# Side-chain replacements in a nanobody against ribonuclease VapC

The target, ribonuclease VapC from Bacillota: MVMLDTNILVYAIRHPGDAINDVLAEHVANDICISSITYGELEYGVCKSSNPEQNRQALRQMLSGIPILDFDWRAAEHFGDIFADLERRDQRIGERDMLIAAHARSLGYTLVTNNTREFSRVDGLIVVDWLKRE

The starting nanobody: QVQLQESGGGLVQAGGSLRLSCAASGSISGANARGWYRQAPGKQRELVAVIFFGFTDYADSVKGRFTISRDNAKNTVYLQMDSLRPEDTAVYYCNALNIFRPGDNYWGQGTQVTVSS

Predicted structure:
Amino acid sequence: MVMLDTNILVYAIRHPGDAINDVLAEHVANDICISSITYGELEYGVCKSSNPEQNRQALRQMLSGIPILDFDWRAAEHFGDIFADLERRDQRIGERDMLIAAHARSLGYTLVTNNTREFSRVDGLIVVDWLKRE
Amino acid sequence: QVQLQESGGGLVQAGGSLRLSCAASGSISGANARGWYRQAPGKQRELVAVIFFGFTDYADSVKGRFTISRDNAKNTVYLQMDSLRPEDTAVYYCNALNIFRPGDNYWGQGTQVTVSS
Repeated sequence: MVMLDTNILVYAIRHPGDAINDVLAEHVANDICISSITYGELEYGVCKSSNPEQNRQALRQMLSGIPILDFDWRAAEHFGDIFADLERRDQRIGERDMLIAAHARSLGYTLVTNNTREFSRVDGLIVVDWLKRE
Repeated sequence: QVQLQESGGGLVQAGGSLRLSCAASGSISGANARGWYRQAPGKQRELVAVIFFGFTDYADSVKGRFTISRDNAKNTVYLQMDSLRPEDTAVYYCNALNIFRPGDNYWGQGTQVTVSS
């Protein structure tokens, strides 16, 4: 099971027919999830739109069959650890990124993102970039 | 099966405006990302604008001049093009996409936009 961050989804939307679409389709039934934190980022866009109810229905339809995993207390323990560690090393990343990293690490899941520079700062997190995958 | 039909292209003087429309027929369930792309002769097709849920995004070359919008009741997406320049001359294509289902990637036939100086 891999966890996708928001940027991979946005990239795929901007580039119809890109190889990332094939990779996503290959994994969609069994291997992909998103954090409830990532869902919250997408829901923000829905809430600020001129037609939130219709856009929410569309978002749910697109995510059909993709588990949205609740950020639980185990993920919160990992968030505290990541935050303290990165702060000690003067290598802080964005707070939402720390939450997503904590969630993926707490589950032992690989995080799929094109923001590998920042997420690679998190010890014990396996990070891959499907845009540059070999 | 989804079919996309563009309309509203044509010839316009630099500084002018056009509004493109892309009507979808059939079910677009799950294919909820909609976009406009363009291709000038001898060049690669490039992104112009996308709209998905509450997000819109634009190519840098058109920011502030072009606006994508959506009318869900008519199942239609629009591209308002203002302050047109000769370099905007291209065939404009609309797209409907679900990134998780490769069969839900639909393209229109294109509409020519020509901007004269």

Residues are numbered sequentially along each chain, without an antibody numbering scheme. All structures and effects on binding here are computed rather than measured.

The site is largely helical. The nanobody's CDR2 loop faces target L42, G45 and the stretch from N55 to M62, while CDR3 reaches hydrophobic target residues including I13, L24 and V28. Target R14 and P16 meet both loop and framework residues. Each variant is built on the best design so far, called the working design, and compared with it.

## CDR2 and the facing helices

For F53A, predicted binding to the target is higher. Binder F53 lies against target A58, L59 and M62, with a backbone hydrogen bond to target N55. Alanine touches target N55 and L59 and forms a backbone hydrogen bond with target V46, suggesting that a smaller side chain lets the loop settle closer. F53A is carried forward.

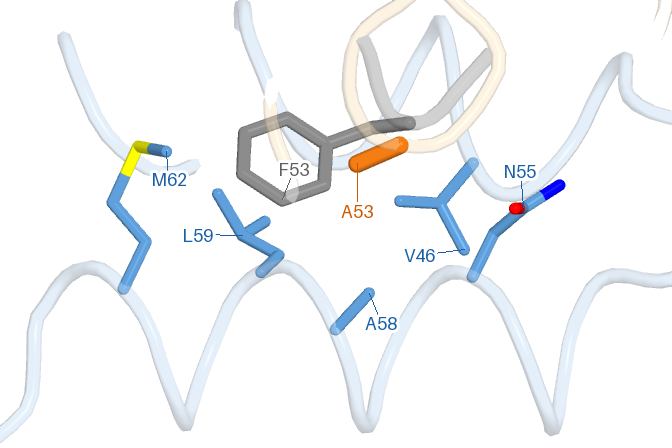
F53A near target V46, N55 and L59, with the old side chain gray, the new one orange and target residues blue. Throughout, dashed lines are the polar contacts of just the one model drawn; a bond that most other predictions lack is treated as absent in the text.

If F55N and N98W are made, the binder is expected to bind better. Binder F55 only grazes target G45, whereas asparagine fits against target L42 and G45 and hydrogen-bonds to the L42 backbone. In CDR3, binder N98 brushes target M62, and tryptophan finds no lasting contact. Binder G54 also gains a backbone hydrogen bond to target N55. The contacts point toward CDR2, although neither replacement is tested alone. Both are kept.

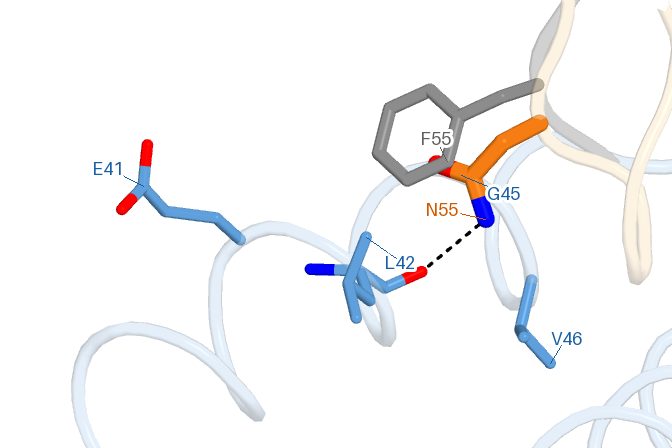
F55N beside target L42 and G45.

If the binder undergoes G54H and D57E, its complex is predicted to form far less readily, and no reliable pose emerges. Binder G54 normally bonds to target N55 through its backbone, and binder D57 forms a salt bridge with target R14. Histidine may crowd the loop, or the longer glutamate may misplace the charge. The pair is discarded.

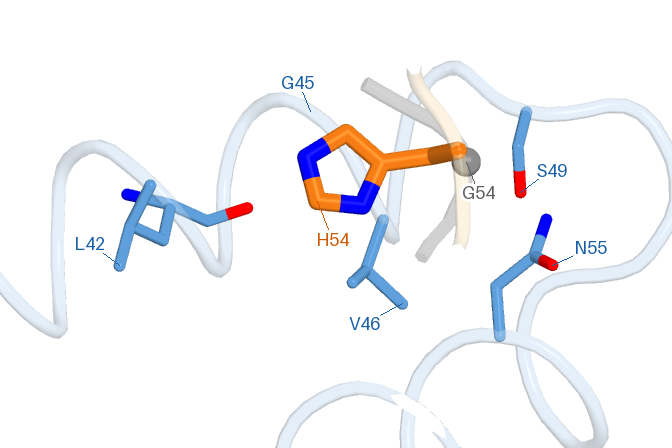
G54H near target V46, S49 and N55.

## Around target I13, R14 and P16

According to the prediction, the N95L and R101G variant binds far worse than the working design. Binder N95 rests on target P16, while binder R101 scarcely reaches target A25. The variant cannot be placed with confidence, leaving the cause open, and is dropped.

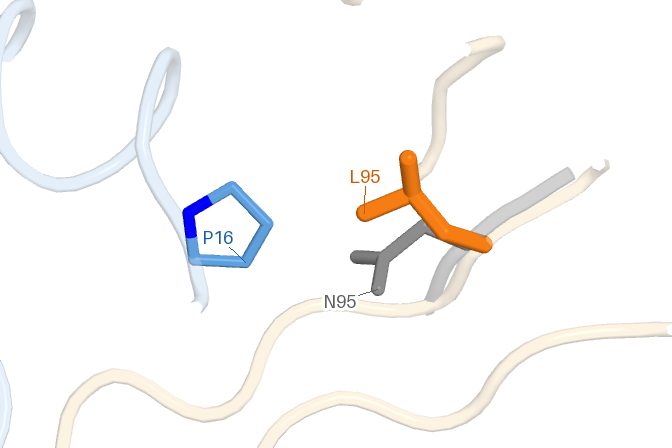
N95L beside target P16, with the variant laid onto the earlier design's pose.

With D57Q, modelled binding is about equivalent. Glutamine trades the salt bridge with target R14 for a hydrogen bond and touches target V10. A neutral polar partner for the arginine therefore seems sufficient. The working design retains D57.

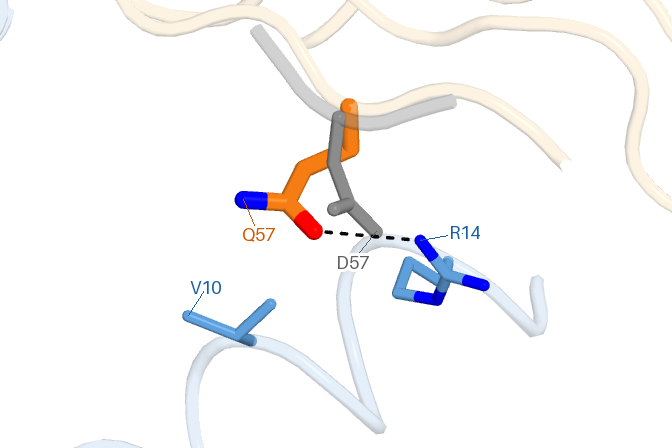
D57Q with target V10 and R14.

For A33L with Y58D, predicted binding is much lower. In CDR1, leucine presses on target I13, which alanine only skims; binder position 58 stays at the fringe of target R14. Elsewhere, binder Y37 loses its hydrogen bond to the target I13 backbone, and binder V50 and I99 lose packing. Added bulk may displace these neighbours, though the aspartate could also be responsible. Neither is kept.

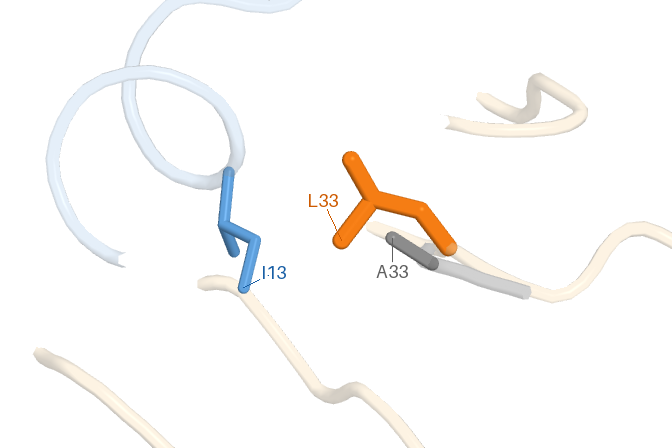
A33L beside target I13.

## CDR3 and the neighbouring loops

If F100G and N105D are made, the binder is expected to bind far worse. Binder F100 sits among target L9, L24, V28 and I66, a hydrophobic patch that glycine cannot fill. Aspartate at binder position 105 loosens the contact with target P16. Either change could account for the loss, and both are set aside.

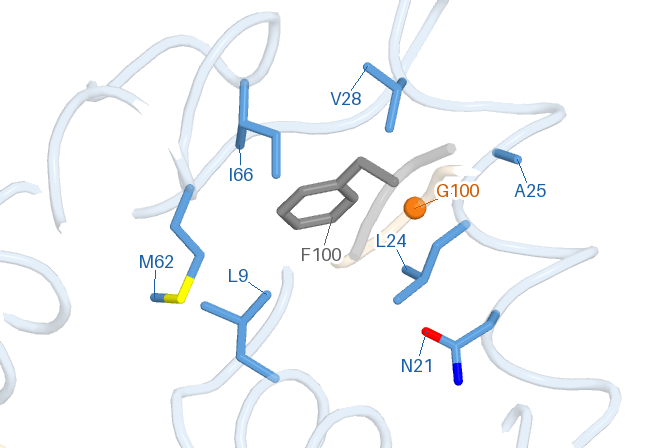
F100G near target L9, L24, V28 and I66.

If the binder undergoes L97I and P102T, the complex is predicted to form less readily. Binder L97 spans target I13 and P16, but isoleucine, branched nearer the backbone, keeps only P16. Threonine largely gives up the proline's contact with target A25. Thinner packing plausibly explains the decline, and the working design stands.

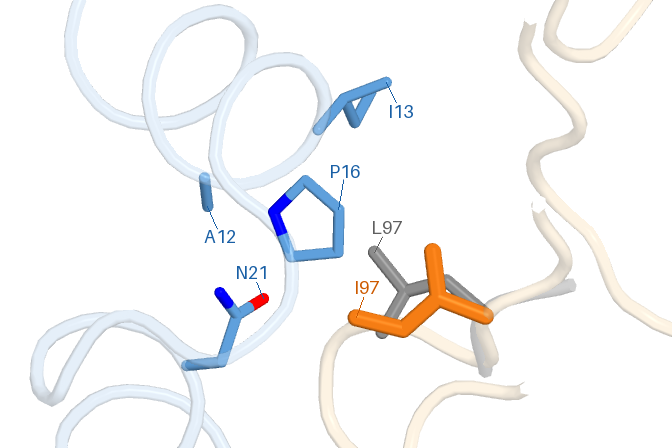
L97I near target I13 and P16.

According to the prediction, the G54L and N95Y variant binds far worse, with no dependable pose. It adds bulk both where binder G54 meets target N55 and where binder N95 meets target P16. Crowding at either place is possible. The variant is discarded.

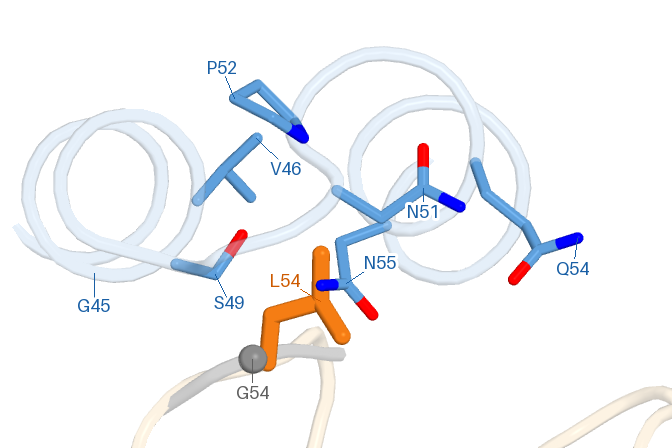
G54L near target S49 and N55, with the variant laid onto the earlier design's pose.

With N95V alone, modelled binding is far weaker. Valine does not hold the asparagine's contact with target P16, and binder V50, I99 and N105 also lose packing. Since leucine and tyrosine here also accompany large losses, the small polar asparagine may help position the base of CDR3. It stays.

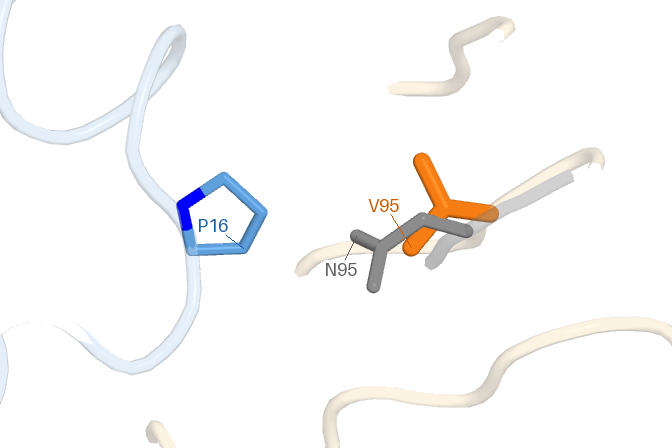
N95V beside target P16.

For A53H with F100V, predicted binding is much lower. Histidine enlarges the binder residue facing target A58 and L59, while valine shrinks the one in the patch around target L24 and V28. No trustworthy pose is available to separate these effects, and neither is retained.

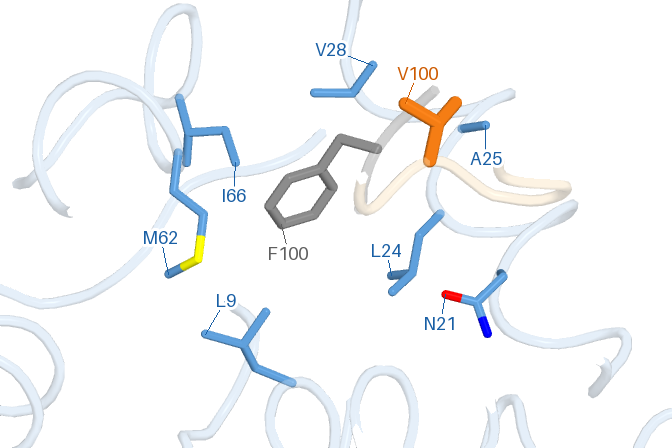
F100V near target L24, V28 and I66, with the variant laid onto the earlier design's pose.

If N32Q and L97H are made, the binder is expected to bind better. Glutamine gives up binder N32's contact with target M62. Histidine preserves the leucine's packing on target I13 and P16 and adds a hydrogen bond to the I13 backbone, while binder Y37 loses its own. Binder W98 now bonds to the target M62 backbone, and binder A31 meets target Q61. Histidine's combination of a flat ring and polar atoms may suit this spot, but the credit belongs to the pair. Both enter the working design.

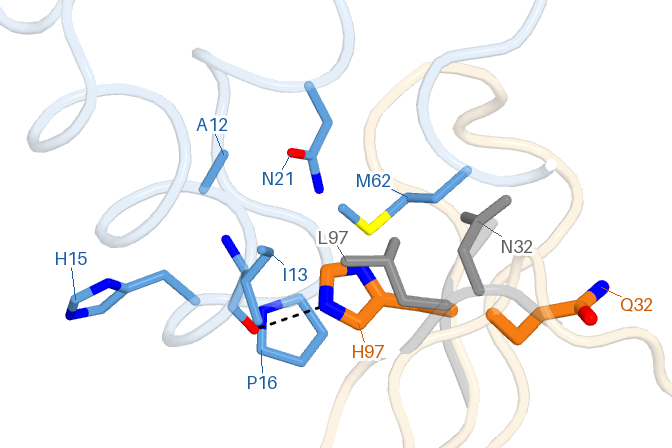
L97H and N32Q near target I13, P16 and M62.

## Across the CDR loops

If the binder undergoes V50D and A53Q, the complex is predicted to form far less readily. Aspartate exchanges valine's packing on target I13 for a salt bridge with target R14, and glutamine touches target A58 and L59 as alanine does. However, binder G54 and N55 lose their hydrogen bonds to target N55 and L42. The new salt bridge apparently cannot compensate, and the pair is dropped.

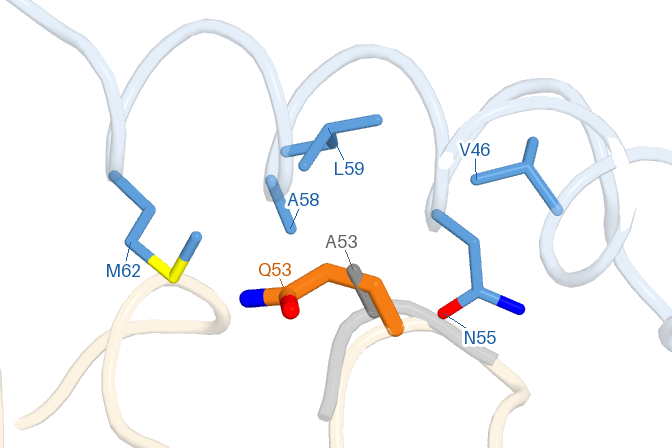
A53Q near target N55, A58 and L59.

According to the prediction, the A31N and A53L variant binds far worse. Binder position 31 shifts from target Q61 to A58, and leucine still meets target A58 and L59. The same CDR2 hydrogen bonds disappear, suggesting that a larger residue at position 53 holds the loop away from the target. Both alanines stay.

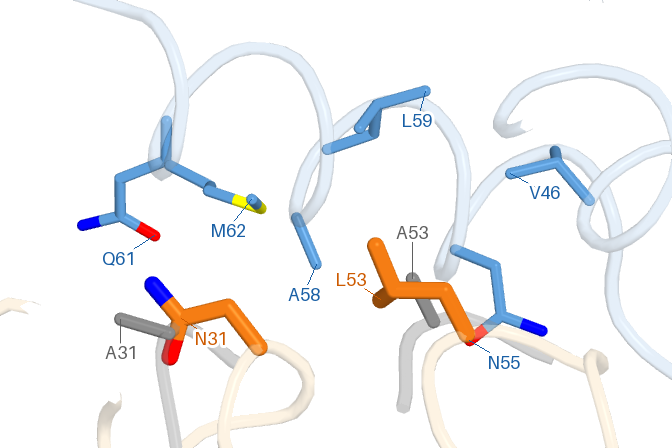
A53L and A31N near target A58, L59 and Q61.

With G30S and F100G, modelled binding is about equivalent. Serine, like the glycine it replaces, hardly touches target A58 and Q61. Removing binder F100 sacrifices broad hydrophobic packing, but the backbone bonds to target N21, and binder I99 picks up target M62. The ring is thus dispensable in this setting. The earlier loss with F100G may owe more to N105D or to the different background. The working design is unchanged.

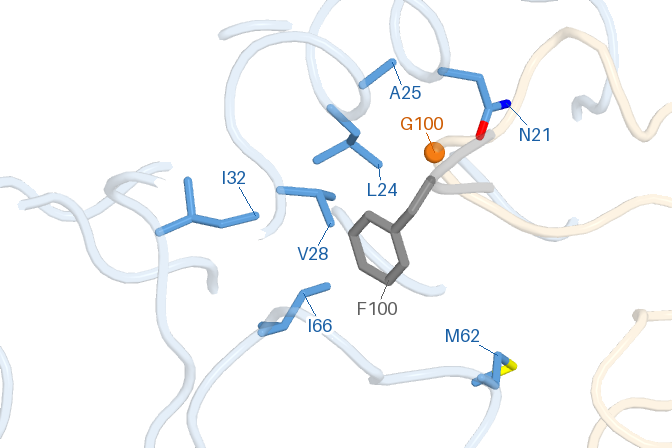
F100G near target N21, L24 and V28.

For V50Y with P102Y, predicted binding is lower. Binder Y50 reaches target R14 as well as I13, but binder F52 and D57 lose their packing on I13 and R14, respectively. Binder Y102 touches target D22, whereas proline also covers target N21 and A25. The rings seem to displace useful contacts, and neither is kept.

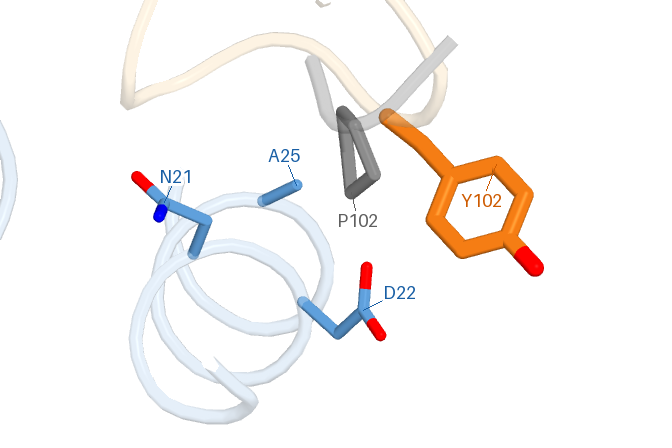
P102Y near target N21, D22 and A25.

If G54E and N105D are made, the binder is expected to bind far worse. Glutamate lies against target S49 and N55 but lacks glycine's backbone hydrogen bond. Aspartate, replacing an asparagine that skims target P16 and G17, bonds to the G17 backbone. Binder A53, N55 and N72 all lose contacts. Each altered position has already figured in large losses, so the cause remains shared or uncertain. The pair is discarded.

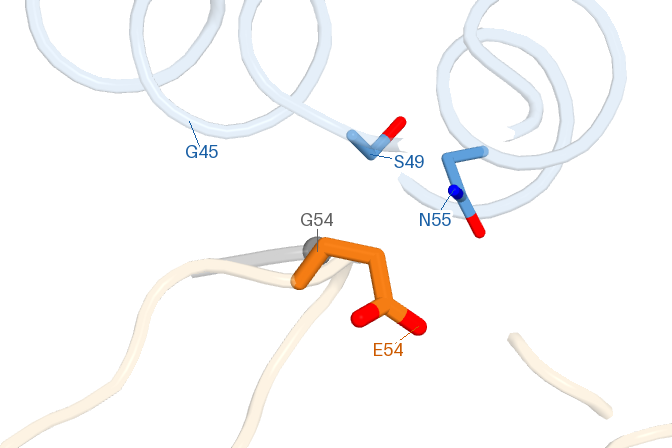
G54E near target G45, S49 and N55.

## The complete interface

The best design carries N32Q, F53A, F55N, L97H and N98W. It has a confidently modelled interface and is predicted to bind far better than the starting nanobody.

Its sequence: QVQLQESGGGLVQAGGSLRLSCAASGSISGAQARGWYRQAPGKQRELVAVIFAGNTDYADSVKGRFTISRDNAKNTVYLQMDSLRPEDTAVYYCNAHWIFRPGDNYWGQGTQVTVSS

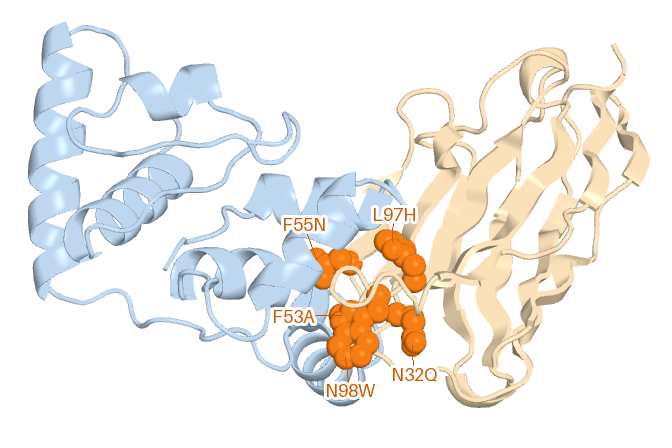
The final complex, with the target pale blue, the binder pale orange and side chains that differ from the start as orange spheres.

The predictions favor a compact CDR2: alanine at binder position 53 against target A58 and L59, glycine at 54 bonding to target N55, and asparagine at 55 bonding to the target L42 backbone. Binder position 57 accepts either aspartate or glutamine as a partner for target R14.

In CDR3, they favor asparagine at 95 against target P16, and histidine at 97 and tryptophan at 98 reaching the backbone of target I13 and M62. Binder I99 and F100 cover the hydrophobic patch around target L24, although F100 can be spared in at least one setting. Proline fits at 102.

The clearest change to avoid is a hydrophobic residue at binder position 95. Larger side chains at 53 or 54, replacements at 50 and aspartate at 105 also fare poorly in the predictions, though each appears only alongside another replacement.